# Mutating a minibinder against a helix and loop of a VOC domain protein

The site on this target, a VOC domain-containing protein from Actinomycetota, poses a mixed chemical problem. A helix presents glycine, alanine and leucine among charged residues, and the loop that follows offers proline rings and backbone polar groups. A binder has to cover the nonpolar surface while leaving the polar groups with either a partner or access to water.

All structures and binding outcomes here are computed predictions, and none is measured.

Target sequence: MPRTIFVDLPVEDLDASRAFSTALGSSVDPRCSDDSAACVVVDETICVMLLTRARSSDSITGEVGDPGATEVISALSASSREEVGDLLARALGADGQPWRPVMDEDSVYGASVQEPDGHVWEFFVMGAPVMEAPAT

Starting minibinder, 79 residues: SPIPVPPDLRLPEILRGTPAEKRAAFDELAARATVERRSVRRHRNHTVTQYALRAPDGRDLVIFLIDWGDEADLVIYRN

This is the structural model for those sequences.
């Protein structure tokens, strides 16, 4: 059985972050959500727990990270170039910011966005490997 | 020459081309369309220009130009 990952992210405005996640096509699981946390289902085994900063602070023994600093980039594989474009466009339309120029290389096609709270997401498709006819 | 938007294009699409070609295509799309809404978001290292528009072929589109200076991204999306 594959493991499930839960990524906990502190947010300033839970309603706004929930709306951003649903604009990108994720769903919210009410069974693990309340007024201080939203369980965002990105994929069958990939969840994001959006936590108010107060709840995040209560869950750790240090400080909640500075929104102006980037410690983590969350990179998700996409099924197609079309899906990369769809996710970028949805994020821009939902007040997300582009983070870096679109990457369009032989080995990878990707886009990246930043949420209002500074959390960075990347969406990518790996290019076809050169494996069909080995060089001699 | 501007980057064409094919009639049968499955949207959304991030268009290929040089930064100059992408800027020119963005301007041409806007000039040939009925622009219903425009917004500009300026940041330290980039500008996002967004139009909601009606293309000459009748499609409702949202187009984005992300101008990084030495790079550019042109995104076309169904409204």
């Amino acid at each position: 059985m594959p493991r499930t990952i839960f990524v906990d992210l502190p947010v300033e405005d839970l309603d706004a972050s929930r709306a951003f996640s649903t604009a990108l096509g994720s769903s919210v699981d009410p069974r693990c959500s309340d007024d201080s946390a939203a369980c965002v289902v990105v994929d069958e085994t990939i969840c994001v727990m959006l936590l108010t900063r107060a709840r995040s602070s209560d869950s750790i023994t240090g400080e909640v990270g500075d929104p102006g600093a980037t410690e983590v980039i969350s990179a998700l594989s996409a099924s197609s170039r079309e899906e990369v474009g769809d996710l970028l466009a949805r994020a821009l339309g939902a007040d997300g910011q582009p983070w870096r120029p679109v990457m369009d290389e032989d080995s990878v096609y990707g886009a990246s966005v930043q949420e209002p709270d500074g959390h960075v997401w990347e969406f990518f498709v790996m290019g076809a490997p050169v494996m069909e006819a080995p060089a001699t | 020459s501007p980057i064409p938007v094919p009639p049968d294009l499955r949207l959304p699409e991030i268009l290929r081309g040089t930064p100059a070609e992408k800027r020119a295509a963005f301007d041409e799309l806007a000039a040939r369309a009925t622009v219903e809404r425009r917004s500009v978001r300026r940041h330290r290292n980039h500008t996002v220009t967004q139009y909601a528009l009606r293309a000459p072929d009748g499609r409702d589109l949202v187009i984005f130009l992300i101008d990084w200076g030495d790079e550019a991204d042109l995104v076309i999306y169904r409204n």

Each mutation is made on the working design, meaning the best one so far, and is compared with it.

## P12->A

Binder P12, in the first strand, rests against G85 and D86 of the target helix. Predicted binding by the P12->A variant surpasses that of the starting design.

Alanine touches the same two residues, so no new contact explains the gain. It may suit the strand better, since it restores a backbone NH and removes the ring's constraint while staying small. The mutation is carried forward.

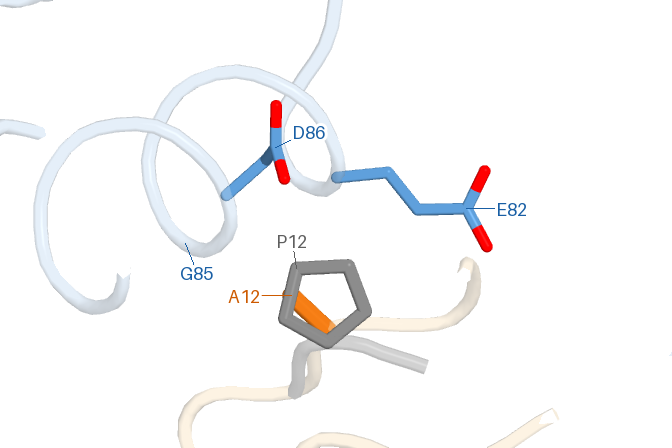
P12->A beside target E82, G85 and D86, with the old side chain gray, the new one orange and the target's residues blue. Dashes in these pictures mark polar contacts in a single prediction; the text goes by what most predictions agree on, which may be fewer bonds.

## R16->Q

Binder R16, in a loop, forms a salt bridge with target D104 but also lies near the positive charge of target R81. Modelled in the complex, the R16->Q variant seems no different as a binder from the working design.

Glutamine only grazes both residues. Losing an attraction and a repulsion together may leave the balance unchanged. R16 stays.

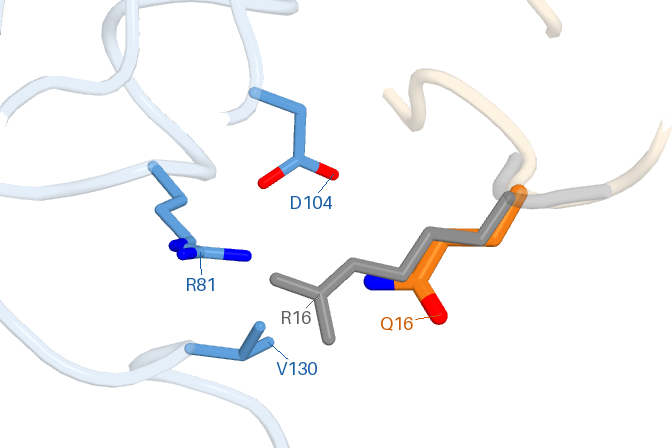
R16->Q with target R81, D104 and V130.

## D73->F

Binder D73, in the fifth strand, lies against target V102 and hydrogen-bonds to its backbone. The prediction suggests that the D73->F variant binds far less strongly than the working design.

The variant cannot be placed reliably on the target, so its contacts are unknown. A phenyl ring cannot make the hydrogen bond and needs much more room, and either could account for the loss. D73 stays.

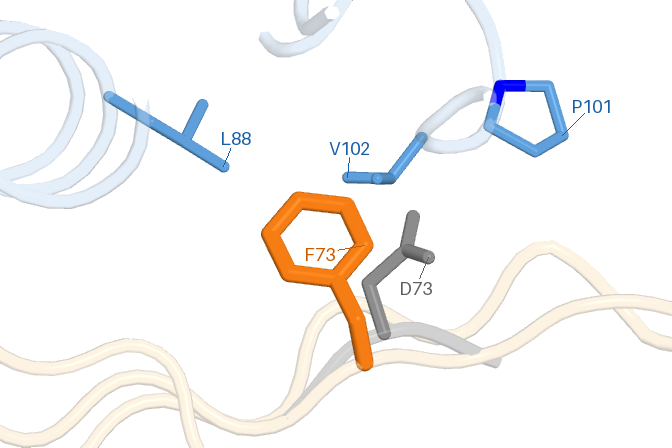
D73->F laid onto the earlier design's pose, with target L88, P101 and V102.

## F64->I

Binder F64, in the fourth strand, covers A89 and L92 of the target helix. Predicted binding for F64->I versus the working design: equivalent.

Isoleucine reaches the same pair, which suggests that this nonpolar patch does not require an aromatic partner. F64 stays.

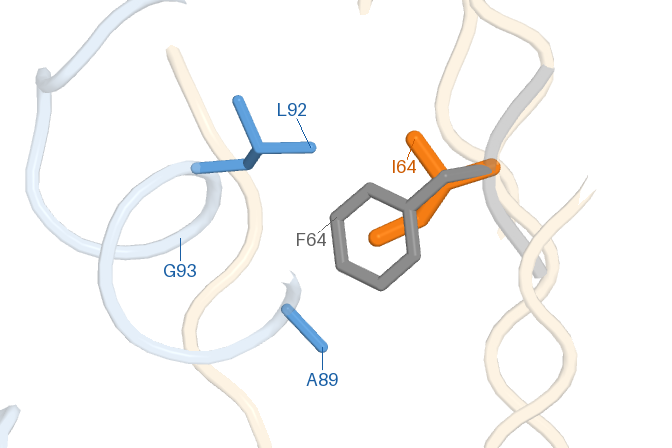
F64->I with target A89, L92 and G93.

## A55->E

Binder A55, in the third strand, has no consistent contact with the target. Computed binding by the A55->E variant exceeds that of the working design.

Glutamate finds no lasting partner on the target either, so the contacts do not explain the result. An effect on the binder's own fold or overall charge is possible. The working design becomes P12->A/A55->E.

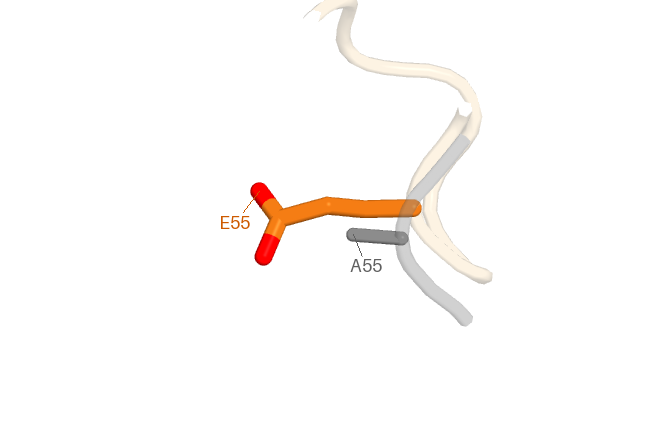
A55->E, with no target residue close enough to be drawn.

## Y77->L

Binder Y77, in the fifth strand, lies against target D86 and A89 and hydrogen-bonds to D86. Modelled with the target, the Y77->L variant appears to be a stronger binder than the working design.

Leucine keeps only the A89 contact, and binder F64 loses touch with target G93. A gain despite these losses suggests that a smaller aliphatic group fits this part of the helix more comfortably than a ring. The working design becomes P12->A/A55->E/Y77->L.

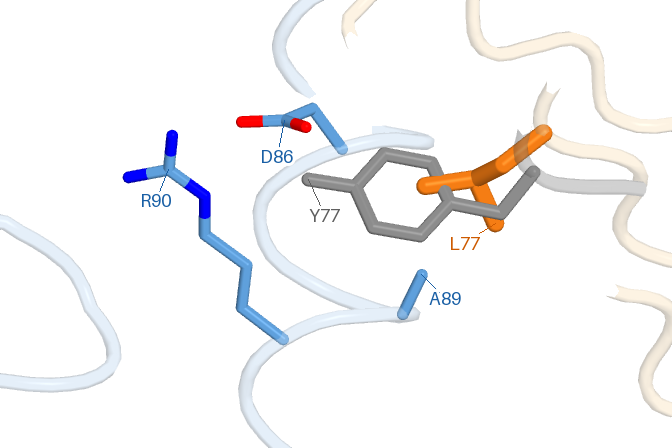
Y77->L with target D86, A89 and R90.

## L77->I

The new binder L77 sits against target A89. In the model, the L77->I variant seems to bind about as strongly as the working design.

Isoleucine holds that contact, while binder F64 regains target G93 and binder V75 reaches A89. These additions bring no predicted benefit, and the position of the branch appears to matter little. L77 stays.

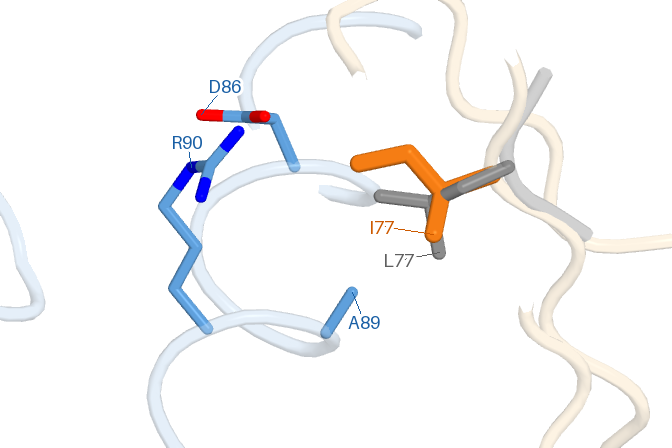
L77->I with target D86, A89 and R90.

## P4->L

Binder P4, in the N-terminal loop, makes only glancing contact with target G93. For P4->L against the working design, computed binding comes out level.

L4 forms a backbone-to-backbone hydrogen bond with G93 and leans on target A94. Binder P2 moves from target A94 to D95, and binder F64 picks up G93. The loop may simply be trading one arrangement for another of similar worth. P4 stays.

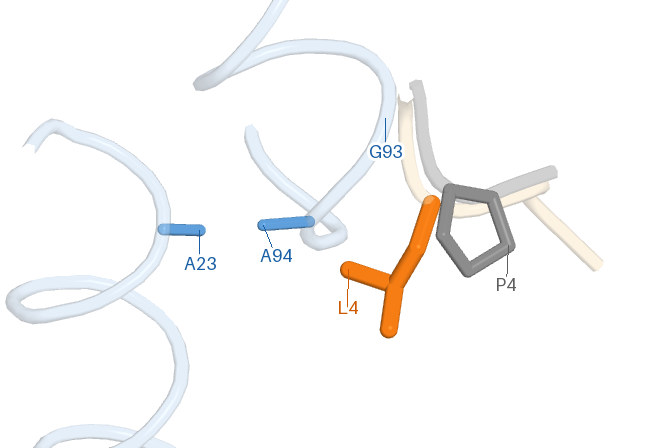
P4->L with target A23, G93 and A94.

## I66->V

Binder I66, in the fourth strand, spans L92 of the target helix and P98 of the target loop. Predicted binding by the I66->V variant resembles that of the working design.

The shorter valine keeps P98 but loses L92. Elsewhere, binder F64 gains target G93 and binder D73 gains target P101. The L92 contact from this position seems dispensable, or else these small adjustments offset its loss. I66 stays.

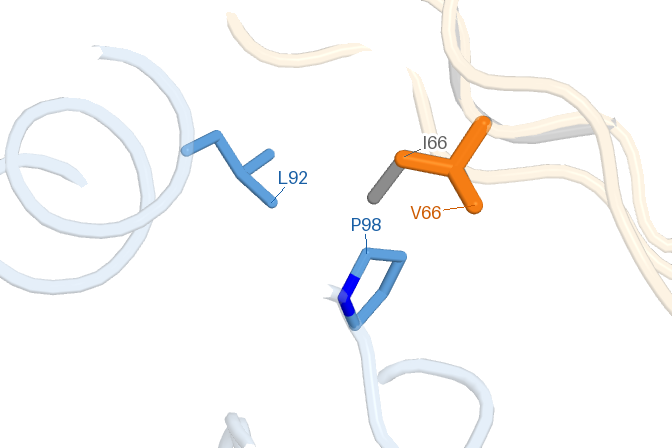
I66->V with target L92 and P98.

## L77->F

Binder L77 meets the target helix at A89. The L77->F variant, modelled in the complex, appears to be a far weaker binder than the working design.

Phenylalanine touches target D86, A89 and R90, while binder V75 loses target L88. The ring may prop the strand away from the helix and spoil the neighbouring fit. Tyrosine also fares worse than leucine here, which points to aromatic bulk as the problem. L77 stays.

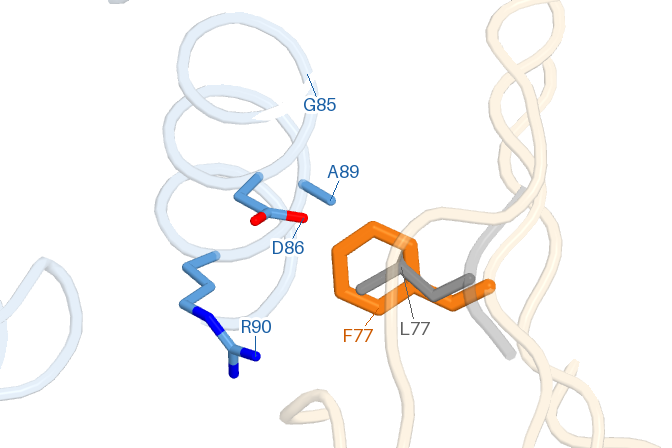
L77->F with target G85, D86, A89 and R90.

## L11->F

Binder L11, in the first strand, just brushes target E82. By prediction, the L11->F variant seems to bind about as well as the working design.

Phenylalanine is just as marginal against E82, though binder D73 gains target P101. The added nonpolar surface probably finds little to cover at this edge of the interface. L11 stays.

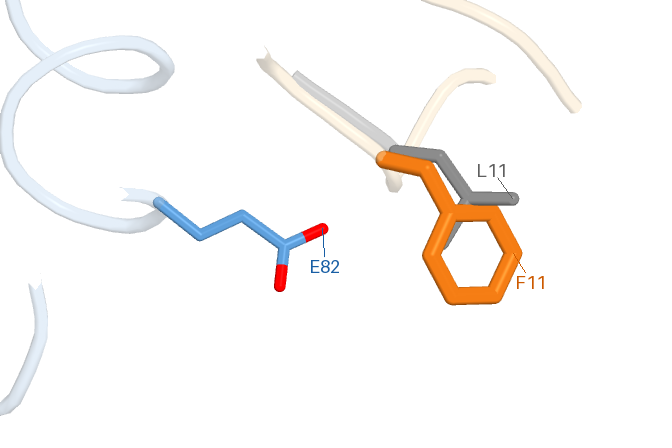
L11->F with target E82.

## L9->M

Binder L9, in the loop before the first strand, is only lightly in contact with target D86. Expected binding for L9->M relative to the working design: essentially unchanged.

M9 makes a hydrogen bond to target R90 through its backbone, and binder D73 again gains target P101. Such a peripheral bond may be worth little more than the bonds to water it replaces. L9 stays.

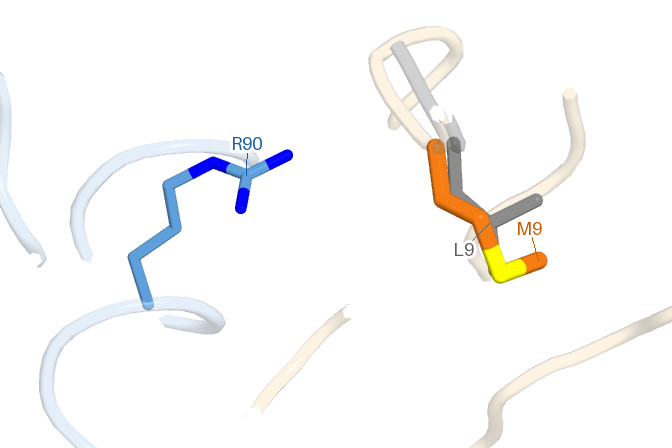
L9->M with target R90.

## L77->V

This mutation shortens binder L77, the fifth-strand residue that rests on target A89. Computed binding by the L77->V variant is close to that of the working design.

Valine scarcely reaches A89. With leucine, isoleucine and valine all comparable, avoiding a large ring seems to matter more here than a close fit to A89. L77 stays.

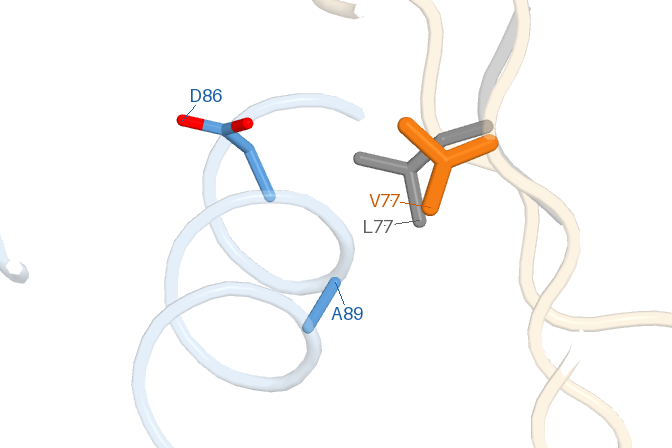
L77->V with target D86 and A89.

## R16->N

Binder R16 still pairs with target D104 from its loop, close to the like-charged target R81. Modelled on the target, the R16->N variant looks neither stronger nor weaker as a binder than the working design.

Asparagine keeps only a faint contact with D104, and binder R10 gains a salt bridge to target D86. As with glutamine, the lost attraction and repulsion may cancel, and here the new bridge could also compensate. R16 stays.

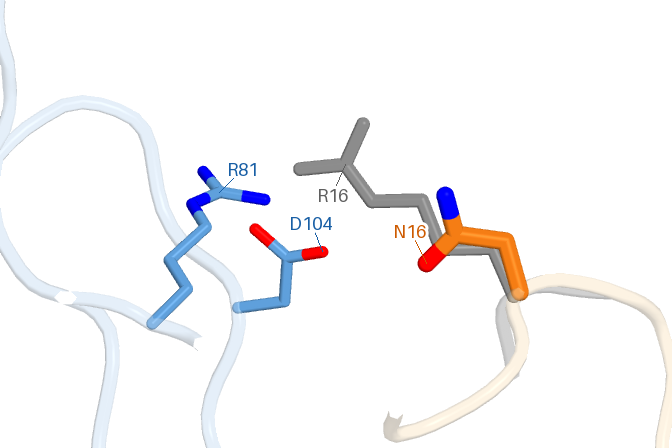
R16->N with target R81 and D104.

## I66->L

Binder I66 contacts target L92 and P98 from the fourth strand. The computation suggests that the I66->L variant binds about as strongly as the working design.

Leucine retains both contacts. Taken with valine, this suggests that the position accepts aliphatic side chains of several shapes. I66 stays.

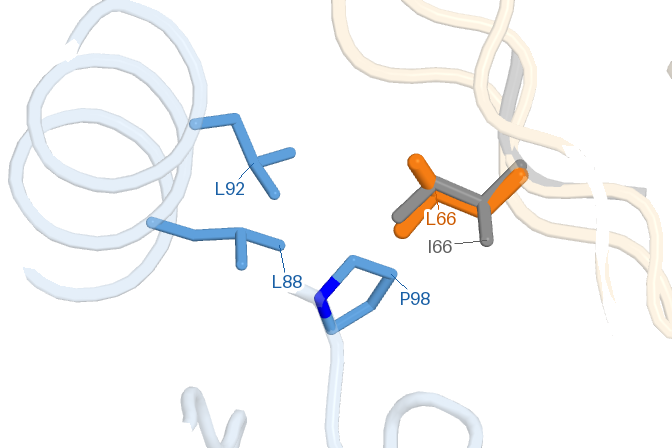
I66->L with target L88, L92 and P98.

## I66->P

The same binder I66, set against target L92 and P98, now becomes proline. Predicted binding for I66->P versus the working design: far worse.

Proline keeps only P98, and the binder shifts on the target. Binder A12 loses target G85, and binder P2 leaves target G93 and A94 for D95. Binder V5 reaches target G93, and binder R10 forms a salt bridge with target D86.

Valine also gives up L92, without penalty, so the likelier cause is the backbone. Proline lacks an amide NH and may distort the strand. I66 stays.

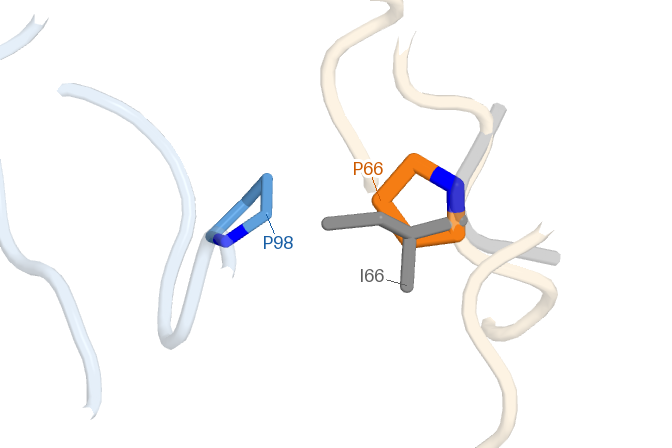
I66->P with target P98, the old binder laid onto the new pose.

## P12->A/A55->E/Y77->L

The best design overall carries P12->A/A55->E/Y77->L. It is predicted to bind far better than the starting design, and its interface is modelled with confidence.

Final sequence: SPIPVPPDLRLAEILRGTPAEKRAAFDELAARATVERRSVRRHRNHTVTQYALREPDGRDLVIFLIDWGDEADLVILRN

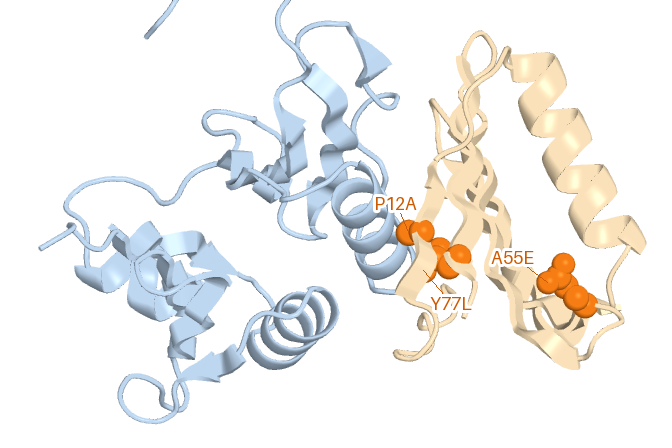
The whole final complex, with the target pale blue, the binder pale orange and the side chains of P12->A/A55->E/Y77->L as orange spheres.

## What this target wants from a binder

Along the target helix, the predictions favor nonpolar side chains sized to fit. Alanine is preferred to proline at binder position 12, over target G85 and D86. Position 77, by target A89, favors leucine, isoleucine or valine over tyrosine or phenylalanine, even at the cost of a hydrogen bond. Position 64 takes phenylalanine or isoleucine against target A89 and L92, and position 66 takes isoleucine, leucine or valine beside target P98.

Along the target loop, the predictions favor keeping binder D73, which hydrogen-bonds to the backbone of target V102. Other modelled contacts are untested by mutation. Binder W68 lies along target P98 to P101, with binder H46 and V48 on P98 and E71 on P101. Binder R41 bonds to the backbone of target L92 and G96, and binder H43 to target Q97. Binder I14 covers target G85, V102 and Y109, and binder V75 meets target L88.

Away from the interface, glutamate is favored over alanine at binder position 55, for reasons the contacts do not reveal. The mutations tried at binder positions 4, 9, 11 and 16 leave predicted binding about the same, even when they add a hydrogen bond or remove a salt bridge. The predictions argue most strongly against phenylalanine at 73 or 77 and proline within the strand at 66.